Engineer: The target is an ExbD/TolR family protein from Burkholderiales: PKANGAPTQTPKQPLRLGLDAEGTLYLGDERITAEELATRAAAAAKTDPTTEVQLRADVKVPYGRVAELIGQLQAAGLSRIGFITSTAAPSR

The starting nanobody is: EVQLVESGGGLVQPGGSLRLSCAASGVTIRNNIMGWFRQAPGKGREFVATHDTILGIDRTNYADSVKGRFTISRDNAGNSVYLQMNSLRAEDTAVYYCLFLDINLGSINGVKMYWGQGTQVTVSS

Predicted starting complex, target first:
């Protein structure tokens, strides 16, 4: 089993989730629907329930949407959720 | 240790009113999101209302099903959040849970979501 058994050494990548001022969801740079998020989150949790979610939300978003989104992520099995505000965005 | 204690639930007739309270301890509620979710029998937990003061902006958000009937408010001095529920309907029957969502600005240490034990609201003739 050694001919094709090279171990995967890729570092864990967080799910980069965005919610823009208009309420549109993004995963990385890809626009997604709430149903797609549920599917992707459940799959990630099944693979590794310690997968980190980095949630960036525009400050103008009603934070009821943020709470709903966090609740959906937790229901899918992801509990490591970090919040990245627009005021703390890296200067890159 | 963060603790959230709900009160104010009860039995009420359709069209009636109740005021829910949630007292928080172990945290300061500044720059955080407080809110209410509910869970009806046989259903998942459903968003009701939130209040936040992120960046000094006082904002509320409501589920469409309660908009115009429910009002969330907050008392920083008492470290508490309230839900005034008017014009109650049978479909508002649920266990109501207080939510505290701790978001540390300028930190990537994670979001912590805390729930109270719940208070029963029953709307019945």
């Amino acid at each position: 089993p050694k001919a094709n058994g090279a171990p995967t050494q890729t570092p864990k990548q967080p799910l980069r989730l965005g919610l823009d001022a208009e309420g549109t969801l993004y995963l990385g740079d890809e626009r997604i629907t709430a149903e797609e998020l549920a599917t992707r989150a459940a799959a990630a949790a099944k693979t590794d329930p310690t997968t980190e979610v980095q949630l960036r939300a525009d400050v103008k978003v009603p934070y009821g949407r943020v709470a709903e989104l966090i609740g959906q992520l937790q229901a899918a099995g992801l509990s490591r959720i970090g919040f990245i505000t627009s005021t703390a965005a890296p200067s890159r | 240790e963060v603790q959230l204690v709900e009160s104010g639930g009860g039995l009420v007739q359709p069209g009636g009113s109740l005021r829910l309270s949630c007292a928080a301890s172990g945290v300061t509620i500044r720059n955080n999101i407080m809110g209410w979710f509910r869970q009806a029998p046989g259903k998942g937990r459903e968003f009701v209302a939130t209040h936040d003061t992120i960046l000094g902006i006082d904002r509320t958000n409501y589920a469409d099903s309660v908009k115009g009937r429910f009002t969330i408010s907050r008392d920083n001095a008492g470290n508490s959040v309230y839900l005034q529920m008017n014009s109650l309907r049978a479909e508002d029957t649920a266990v109501y849970y207080c939510l505290f969502l701790d978001i540390n600005l300028g930190s990537i240490n994670g979001v912590k979501m805390y729930w109270g034990q719940g208070t029963q609201v029953t709307v019945s003739s």

Analyst: All structures and binding effects discussed here are predicted by a model, not measured in a laboratory.

Engineer: Numbering each chain sequentially, the first round makes the binder substitutions Ile54→Tyr/Leu55→Val in CDR2, where the old residues touch target Tyr63 and Val59, respectively. What happens?

Analyst: The variant is predicted to bind more weakly. It has no reliable bound pose, and neither substitution can be blamed alone.

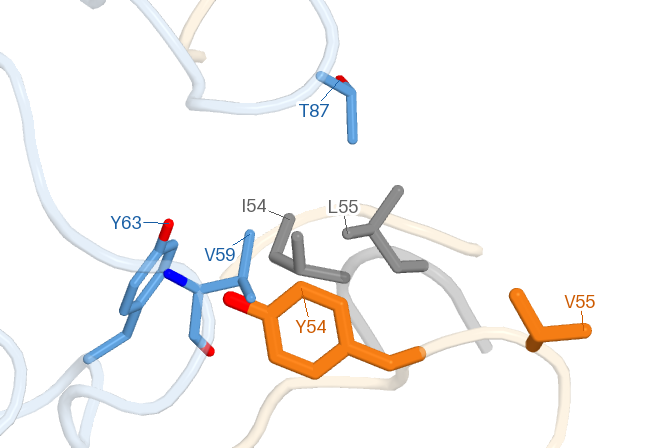
Ile54→Tyr/Leu55→Val overlaid on the earlier pose, with old side chains gray, new ones orange, and target Val59, Tyr63 and Thr87 blue. Each close-up shows one of several predicted models, with close polar atoms joined by dashes; some don't hold up in repeat predictions, and the text doesn't count them.

Engineer: What about Ile103→Asn/Val111→Thr in CDR3? Ile103 touches target Phe83, while Val111 lies along target Ile81 to Phe83, pairing backbones with Ile81.

Analyst: That is a predicted loss, with no dependable pose. Polar side chains probably suit this hydrophobic stretch of strand poorly.

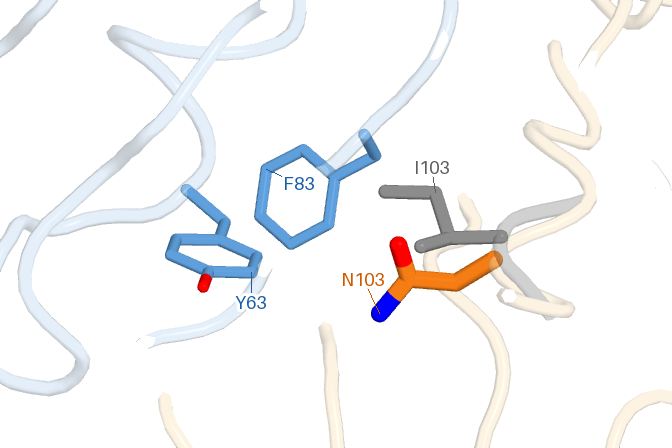
Ile103→Asn overlaid on the earlier pose, with target Tyr63 and Phe83.

Engineer: And Ile54→Val/Leu101→Phe? Ile54 meets target Tyr63, and Leu101 in CDR3 meets Ile70 on the target helix.

Analyst: By the model, this is less likely to bind. Its placement is uncertain; the ring may crowd the helix, or valine may cover Tyr63 less well.

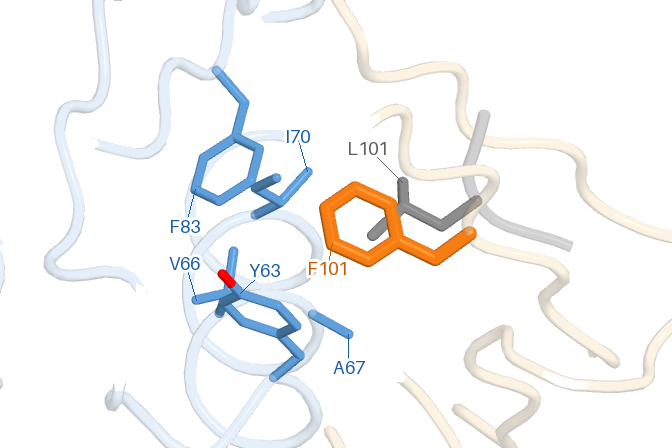
Leu101→Phe among target Tyr63, Val66, Ala67, Ile70 and Phe83.

Engineer: Next is Ile103→Val/Met113→Leu. Ile103 rests on target Phe83, and Met113 in CDR3 on target Ile70 and Gln74.

Analyst: Predicted binding is about the same, so the parent sequence, our best so far, stays. The Phe83 and Gln74 contacts survive, although Leu113 misses Ile70 and binder Phe37 leaves target Ala67. Similar hydrophobic residues seem tolerated.

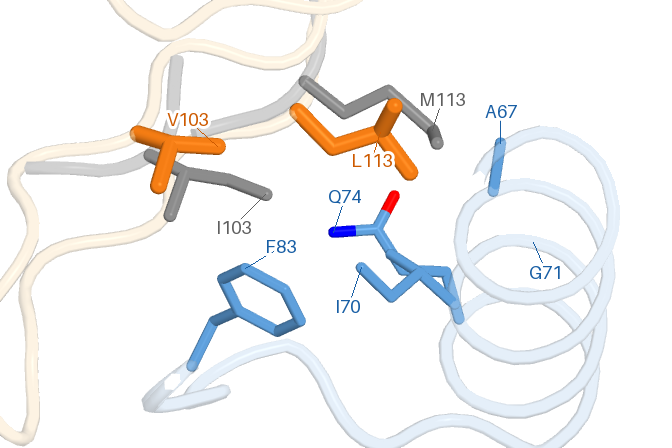
Ile103→Val/Met113→Leu with target Ile70, Gln74 and Phe83.

Engineer: How about Ile33→Trp/Gly110→Ile? Ile33 in CDR1 contacts target Tyr63, and Gly110 in CDR3 grazes target Ile81 and Gly82.

Analyst: Weaker binding is predicted, without a convincing pose. Both substitutions add bulk, and either site may lack room.

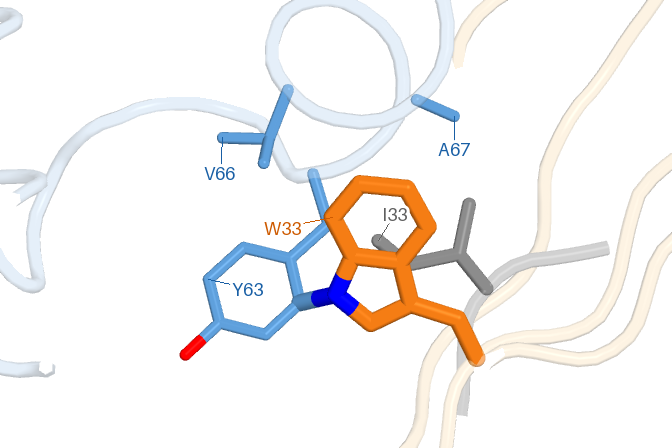
Ile33→Trp beside target Tyr63, Val66 and Ala67.

Engineer: Asp58→Thr changes a CDR2 residue with no lasting target contact. What follows?

Analyst: A predicted gain, making this the parent sequence. Thr58 has no lasting contact either, and binder Leu55 leaves target Val59. However, binder Ile108 and Asn109 now reach target Glu52 and Arg80, and Gly110 pairs backbones with target Ile81. The effect seems indirect, and the contacts do not reveal its route.

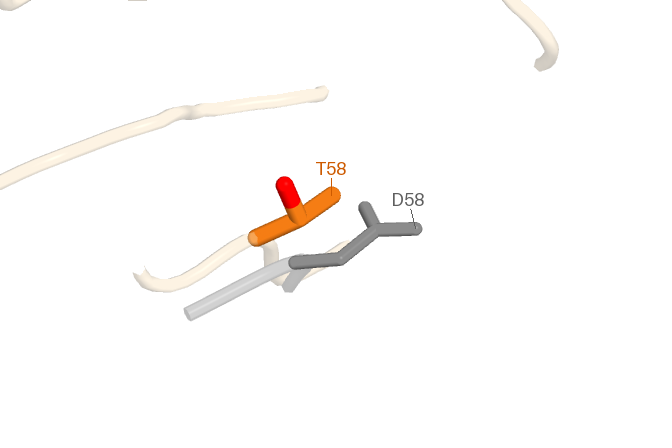
Asp58→Thr with the old binder overlaid on the new pose and no target residue near enough to draw.

Engineer: What does Ile108→Pro do? This CDR3 isoleucine lies against target Glu52 and Arg80.

Analyst: The variant is predicted to bind more weakly and cannot be placed reliably. Proline may restrict the loop unfavorably in this particular sequence.

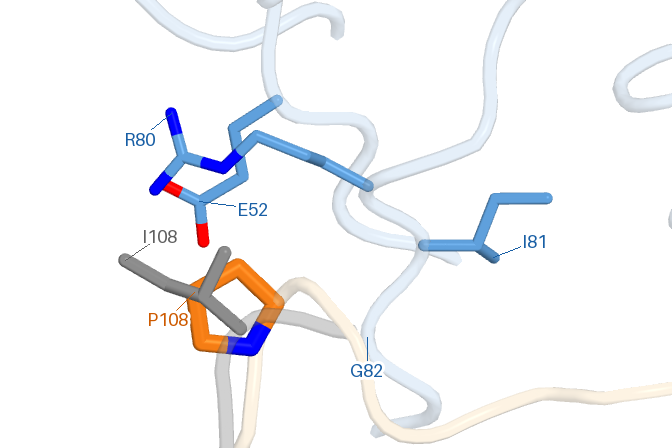
Ile108→Pro near target Glu52, Arg80, Ile81 and Gly82.

Engineer: And Leu55→Phe/Ile108→Phe? Leu55 now brushes target Thr85, while Ile108 touches target Glu52 and Arg80.

Analyst: The result is a predicted loss. Phe55 reaches target Val59 and Thr85, and Phe108 meets target Glu52 and Gln54, but binder Gly110 loses its backbone bond to target Ile81. The new packing may not repay the disturbed strand pairing.

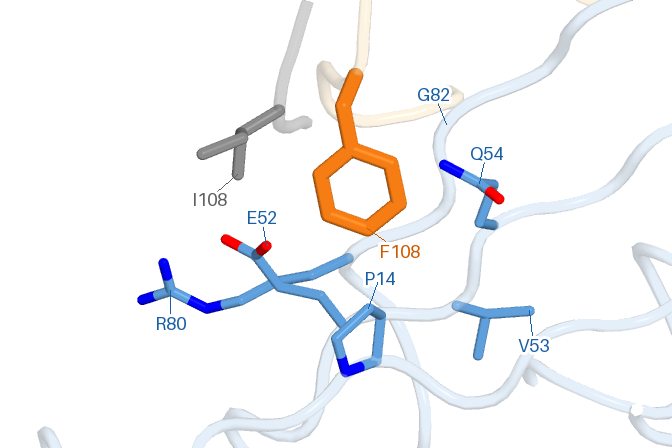
Ile108→Phe with target Glu52, Gln54 and Arg80, the old binder overlaid on the new pose.

Engineer: Next is Thr50→Val/Leu99→Tyr. Thr50 in CDR2 skims target Tyr63 and Gly64, and Leu99 in CDR3 skims target Ala67.

Analyst: By the model, this is far less likely to bind, and no trustworthy pose emerges. Losing threonine's hydroxyl or forcing tyrosine against the helix could be responsible.

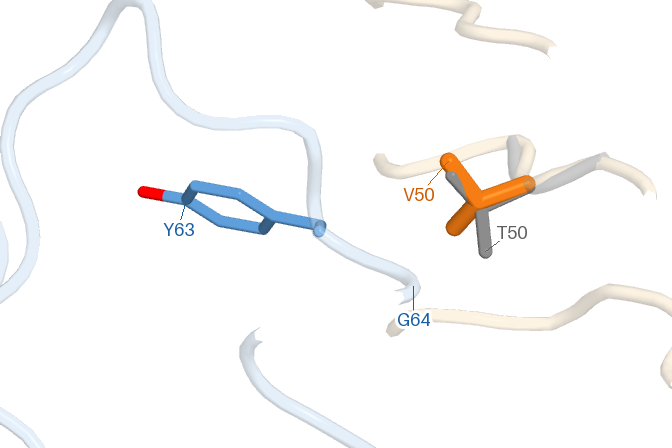
Thr50→Val overlaid on the earlier pose, with target Tyr63 and Gly64.

Engineer: What about Asp52→Ala in CDR2, where aspartate sits against target Tyr63?

Analyst: It is predicted to bind more tightly and becomes the parent sequence. Ala52 keeps the contact, probably without the cost of partly burying a charge against the ring.

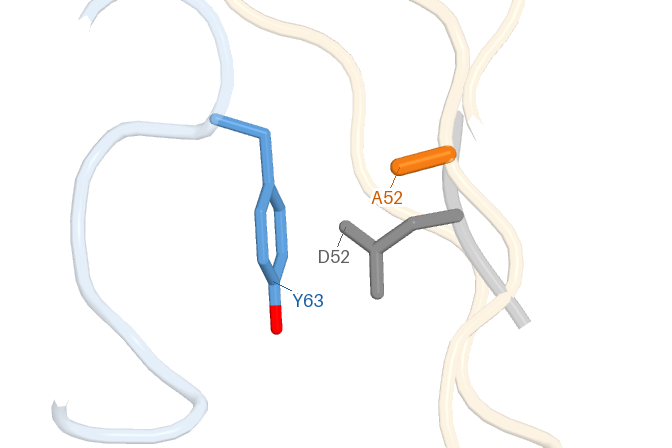
Asp52→Ala beside target Tyr63.

Engineer: Then comes Ala52→Trp/Leu55→Phe. Ala52 touches target Tyr63, and Leu55 only grazes target Thr85 and Thr87.

Analyst: That brings a large predicted loss and no reliable pose. Tryptophan may overfill the space beside Tyr63, though Phe55 could contribute.

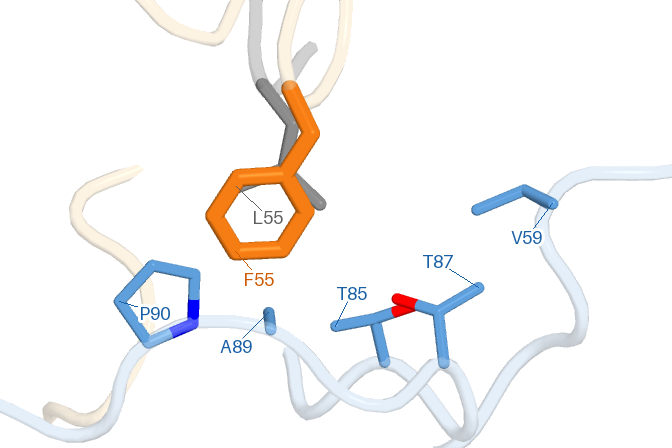
Leu55→Phe with target Val59, Thr85 and Thr87.

Engineer: And Thr50→Asp? The threonine lightly contacts target Tyr63, Gly64 and Ala67.

Analyst: The model predicts weaker binding. Asp50 lies against Tyr63, while binder Met113 loses target Gly71. A charge is probably costly so close to the helix.

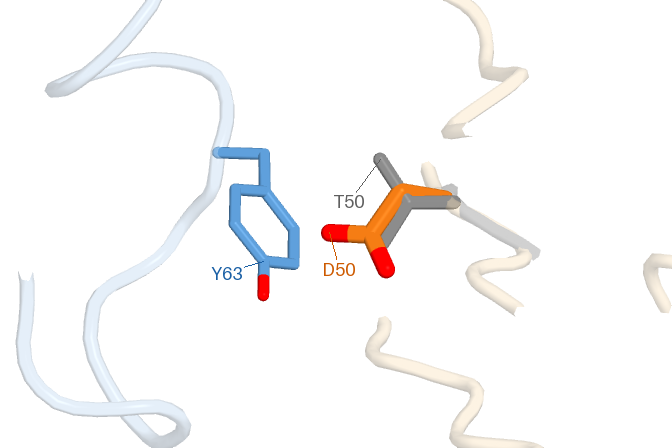
Thr50→Asp beside target Tyr63, the old binder overlaid on the new pose.

Engineer: How does Ile33→Ser/Arg59→Ile fare? Ile33 meets target Tyr63, and Arg59 in CDR2 rests on target Lys60 and hydrogen-bonds to its backbone.

Analyst: It is predicted to bind far more weakly, with no credible placement. Serine offers less hydrophobic surface and isoleucine cannot make arginine's side-chain bonds, so either may matter.

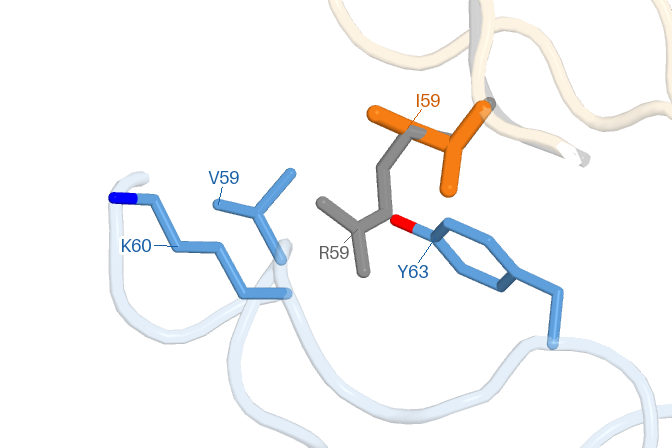
Arg59→Ile overlaid on the earlier pose, with target Val59, Lys60 and Tyr63.

Engineer: What about Leu101→Glu, where leucine contacts target Ala67 and Ile70?

Analyst: The predicted loss is large, and the pose is unresolved. This nonpolar patch probably cannot compensate for burying a carboxylate.

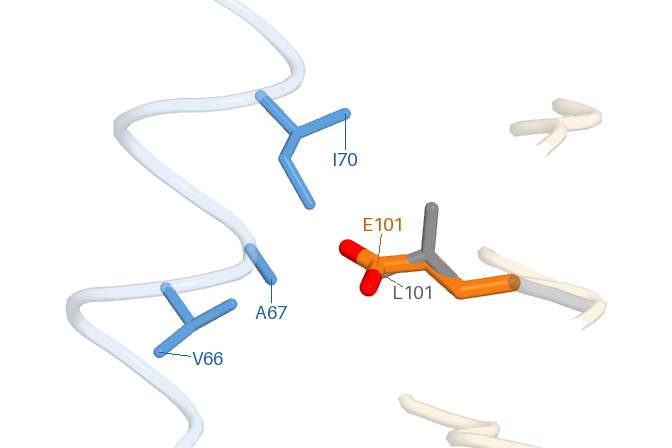
Leu101→Glu overlaid on the earlier pose, with target Val66, Ala67 and Ile70.

Engineer: Next is Leu105→Ile/Asn109→Leu in CDR3. The old residues touch target Phe83 and Arg80, respectively.

Analyst: Predicted binding is essentially unchanged, and the parent sequence stays. Both contacts persist, suggesting some tolerance at these positions.

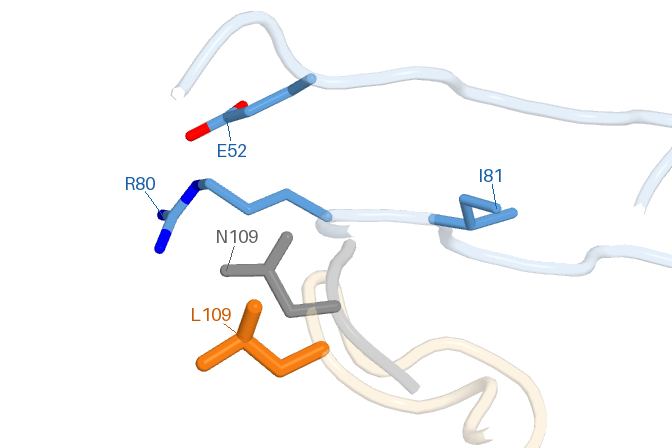
Asn109→Leu near target Glu52, Arg80 and Ile81.

Engineer: And Leu105→Met/Ile108→Pro? Leu105 meets target Phe83, while Ile108 touches target Glu52 and pairs backbones with target Gly82.

Analyst: This is a predicted gain, and both enter the parent sequence. Met105 spans target Phe83, Ile84 and Thr85, while Pro108 just brushes Glu52. Proline alone was unfavorable earlier, so methionine's reach may compensate, or the surrounding sequence, now including Ala52, may accommodate it differently.

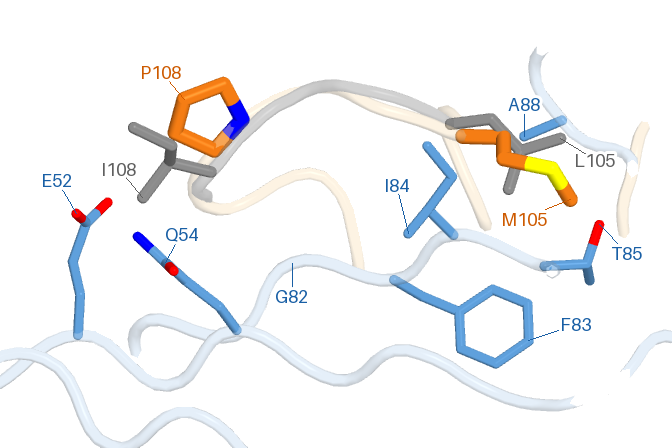
Leu105→Met/Ile108→Pro with target Glu52, Gly82, Phe83, Ile84 and Thr85.

Engineer: What does Thr50→Met do? The threonine now sits against target Gly64 and hydrogen-bonds to its backbone.

Analyst: The variant is less likely to bind, by the model. Met50 touches target Tyr63 and Gly64 without that bond. Binder Ile33, Arg59 and Met113 also lose contacts with target Val66, Val61 and Gln74, respectively, suggesting that the longer side chain shifts the interface.

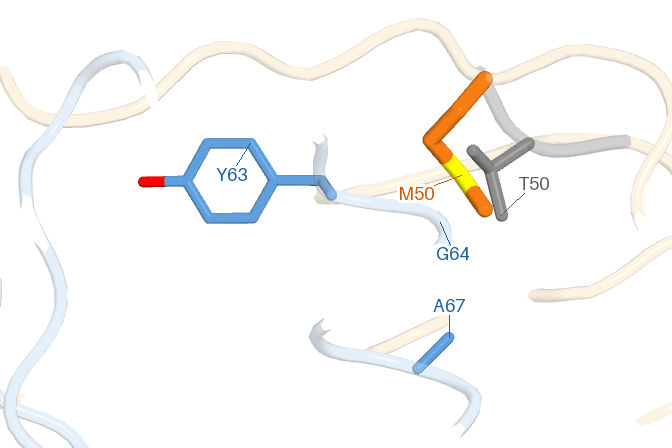
Thr50→Met beside target Tyr63, Gly64 and Ala67.

Engineer: How about Ile54→Val/Met105→Tyr? Ile54 touches target Tyr63, and Met105 covers target Phe83 to Thr85.

Analyst: Much weaker binding is predicted. Val54 keeps its contact, but Tyr105 finds no stable partner, and binder Ile33, Asn61 and Leu101 each lose a helix contact. Lost packing on the strand is a plausible cause, although valine's share is unknown.

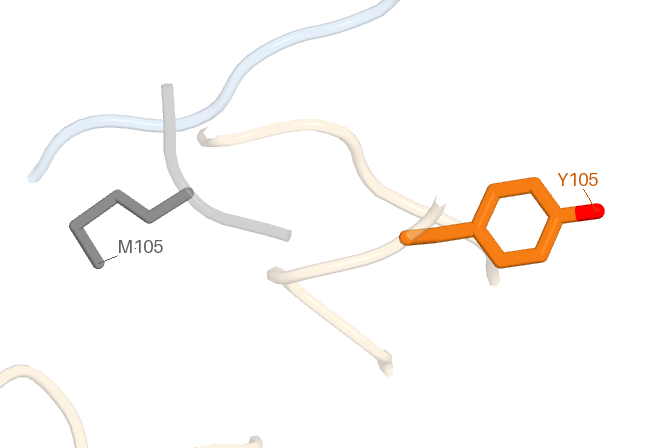
Met105→Tyr with the old binder overlaid on the new pose and no target residue near enough to draw.

Engineer: And Thr53→Ile/Leu99→Val? Thr53 in CDR2 has no persistent target contact, and Leu99 grazes target Ala67.

Analyst: The variant is predicted to bind more tightly, so both are kept. Neither new residue holds a target contact. Binder Trp115 and the Met113 backbone gain hydrogen bonds to target Gln74, while binder Arg59 loses its bond to target Val61. The loops may settle differently, but neither substitution can take sole credit.

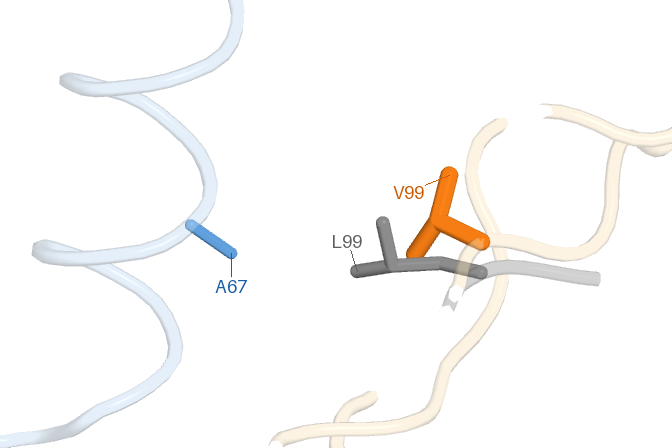
Leu99→Val near target Ala67.

Engineer: Which design is best overall?

Analyst: The one carrying Asp52→Ala/Thr53→Ile/Asp58→Thr/Leu99→Val/Leu105→Met/Ile108→Pro. By the model, it is far more likely to bind than the starting nanobody, and its interface is confidently predicted.

Its sequence is: EVQLVESGGGLVQPGGSLRLSCAASGVTIRNNIMGWFRQAPGKGREFVATHAIILGITRTNYADSVKGRFTISRDNAGNSVYLQMNSLRAEDTAVYYCVFLDINMGSPNGVKMYWGQGTQVTVSS

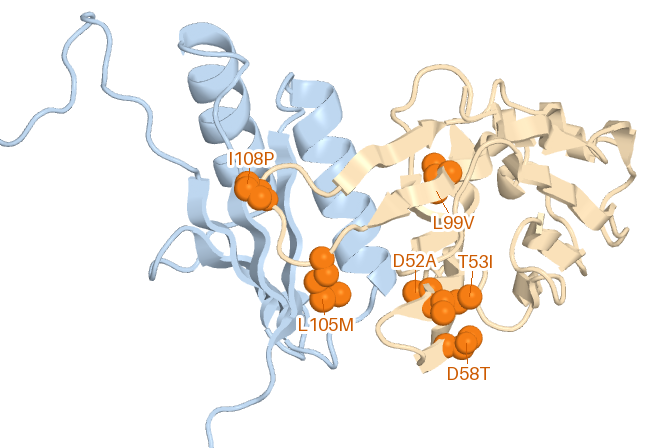
The final complex, with the target pale blue, the binder pale orange, and side chains that differ from the start as orange spheres.

Engineer: What does this target want from a binder?

Analyst: The predictions favor hydrophobic cover over its helix. Binder Ile33, a small Ala52 and Ile54 surround target Tyr63, while Leu101 and Met113 cover target Ala67, Ile70 and Gly71, with framework Phe37 and Phe47 alongside. Polar groups supply hydrogen bonds: binder Thr50, Arg59 and Asn61 to the target backbone, and Trp115 to target Gln74.

Along the target strand, they favor backbone pairing from binder Gly106, Pro108, Gly110 and Val111 to target Ile81 through Phe83, with nonpolar, nonaromatic side chains at binder 103, 105 and 111 around Phe83.

They disfavor acidic residues at binder 50, 52 and 101, and every replacement tried for Thr50. Each variant adding an aromatic ring also brings a predicted loss, though always alongside another substitution, so modest, well-fitting side chains look safer than extra bulk.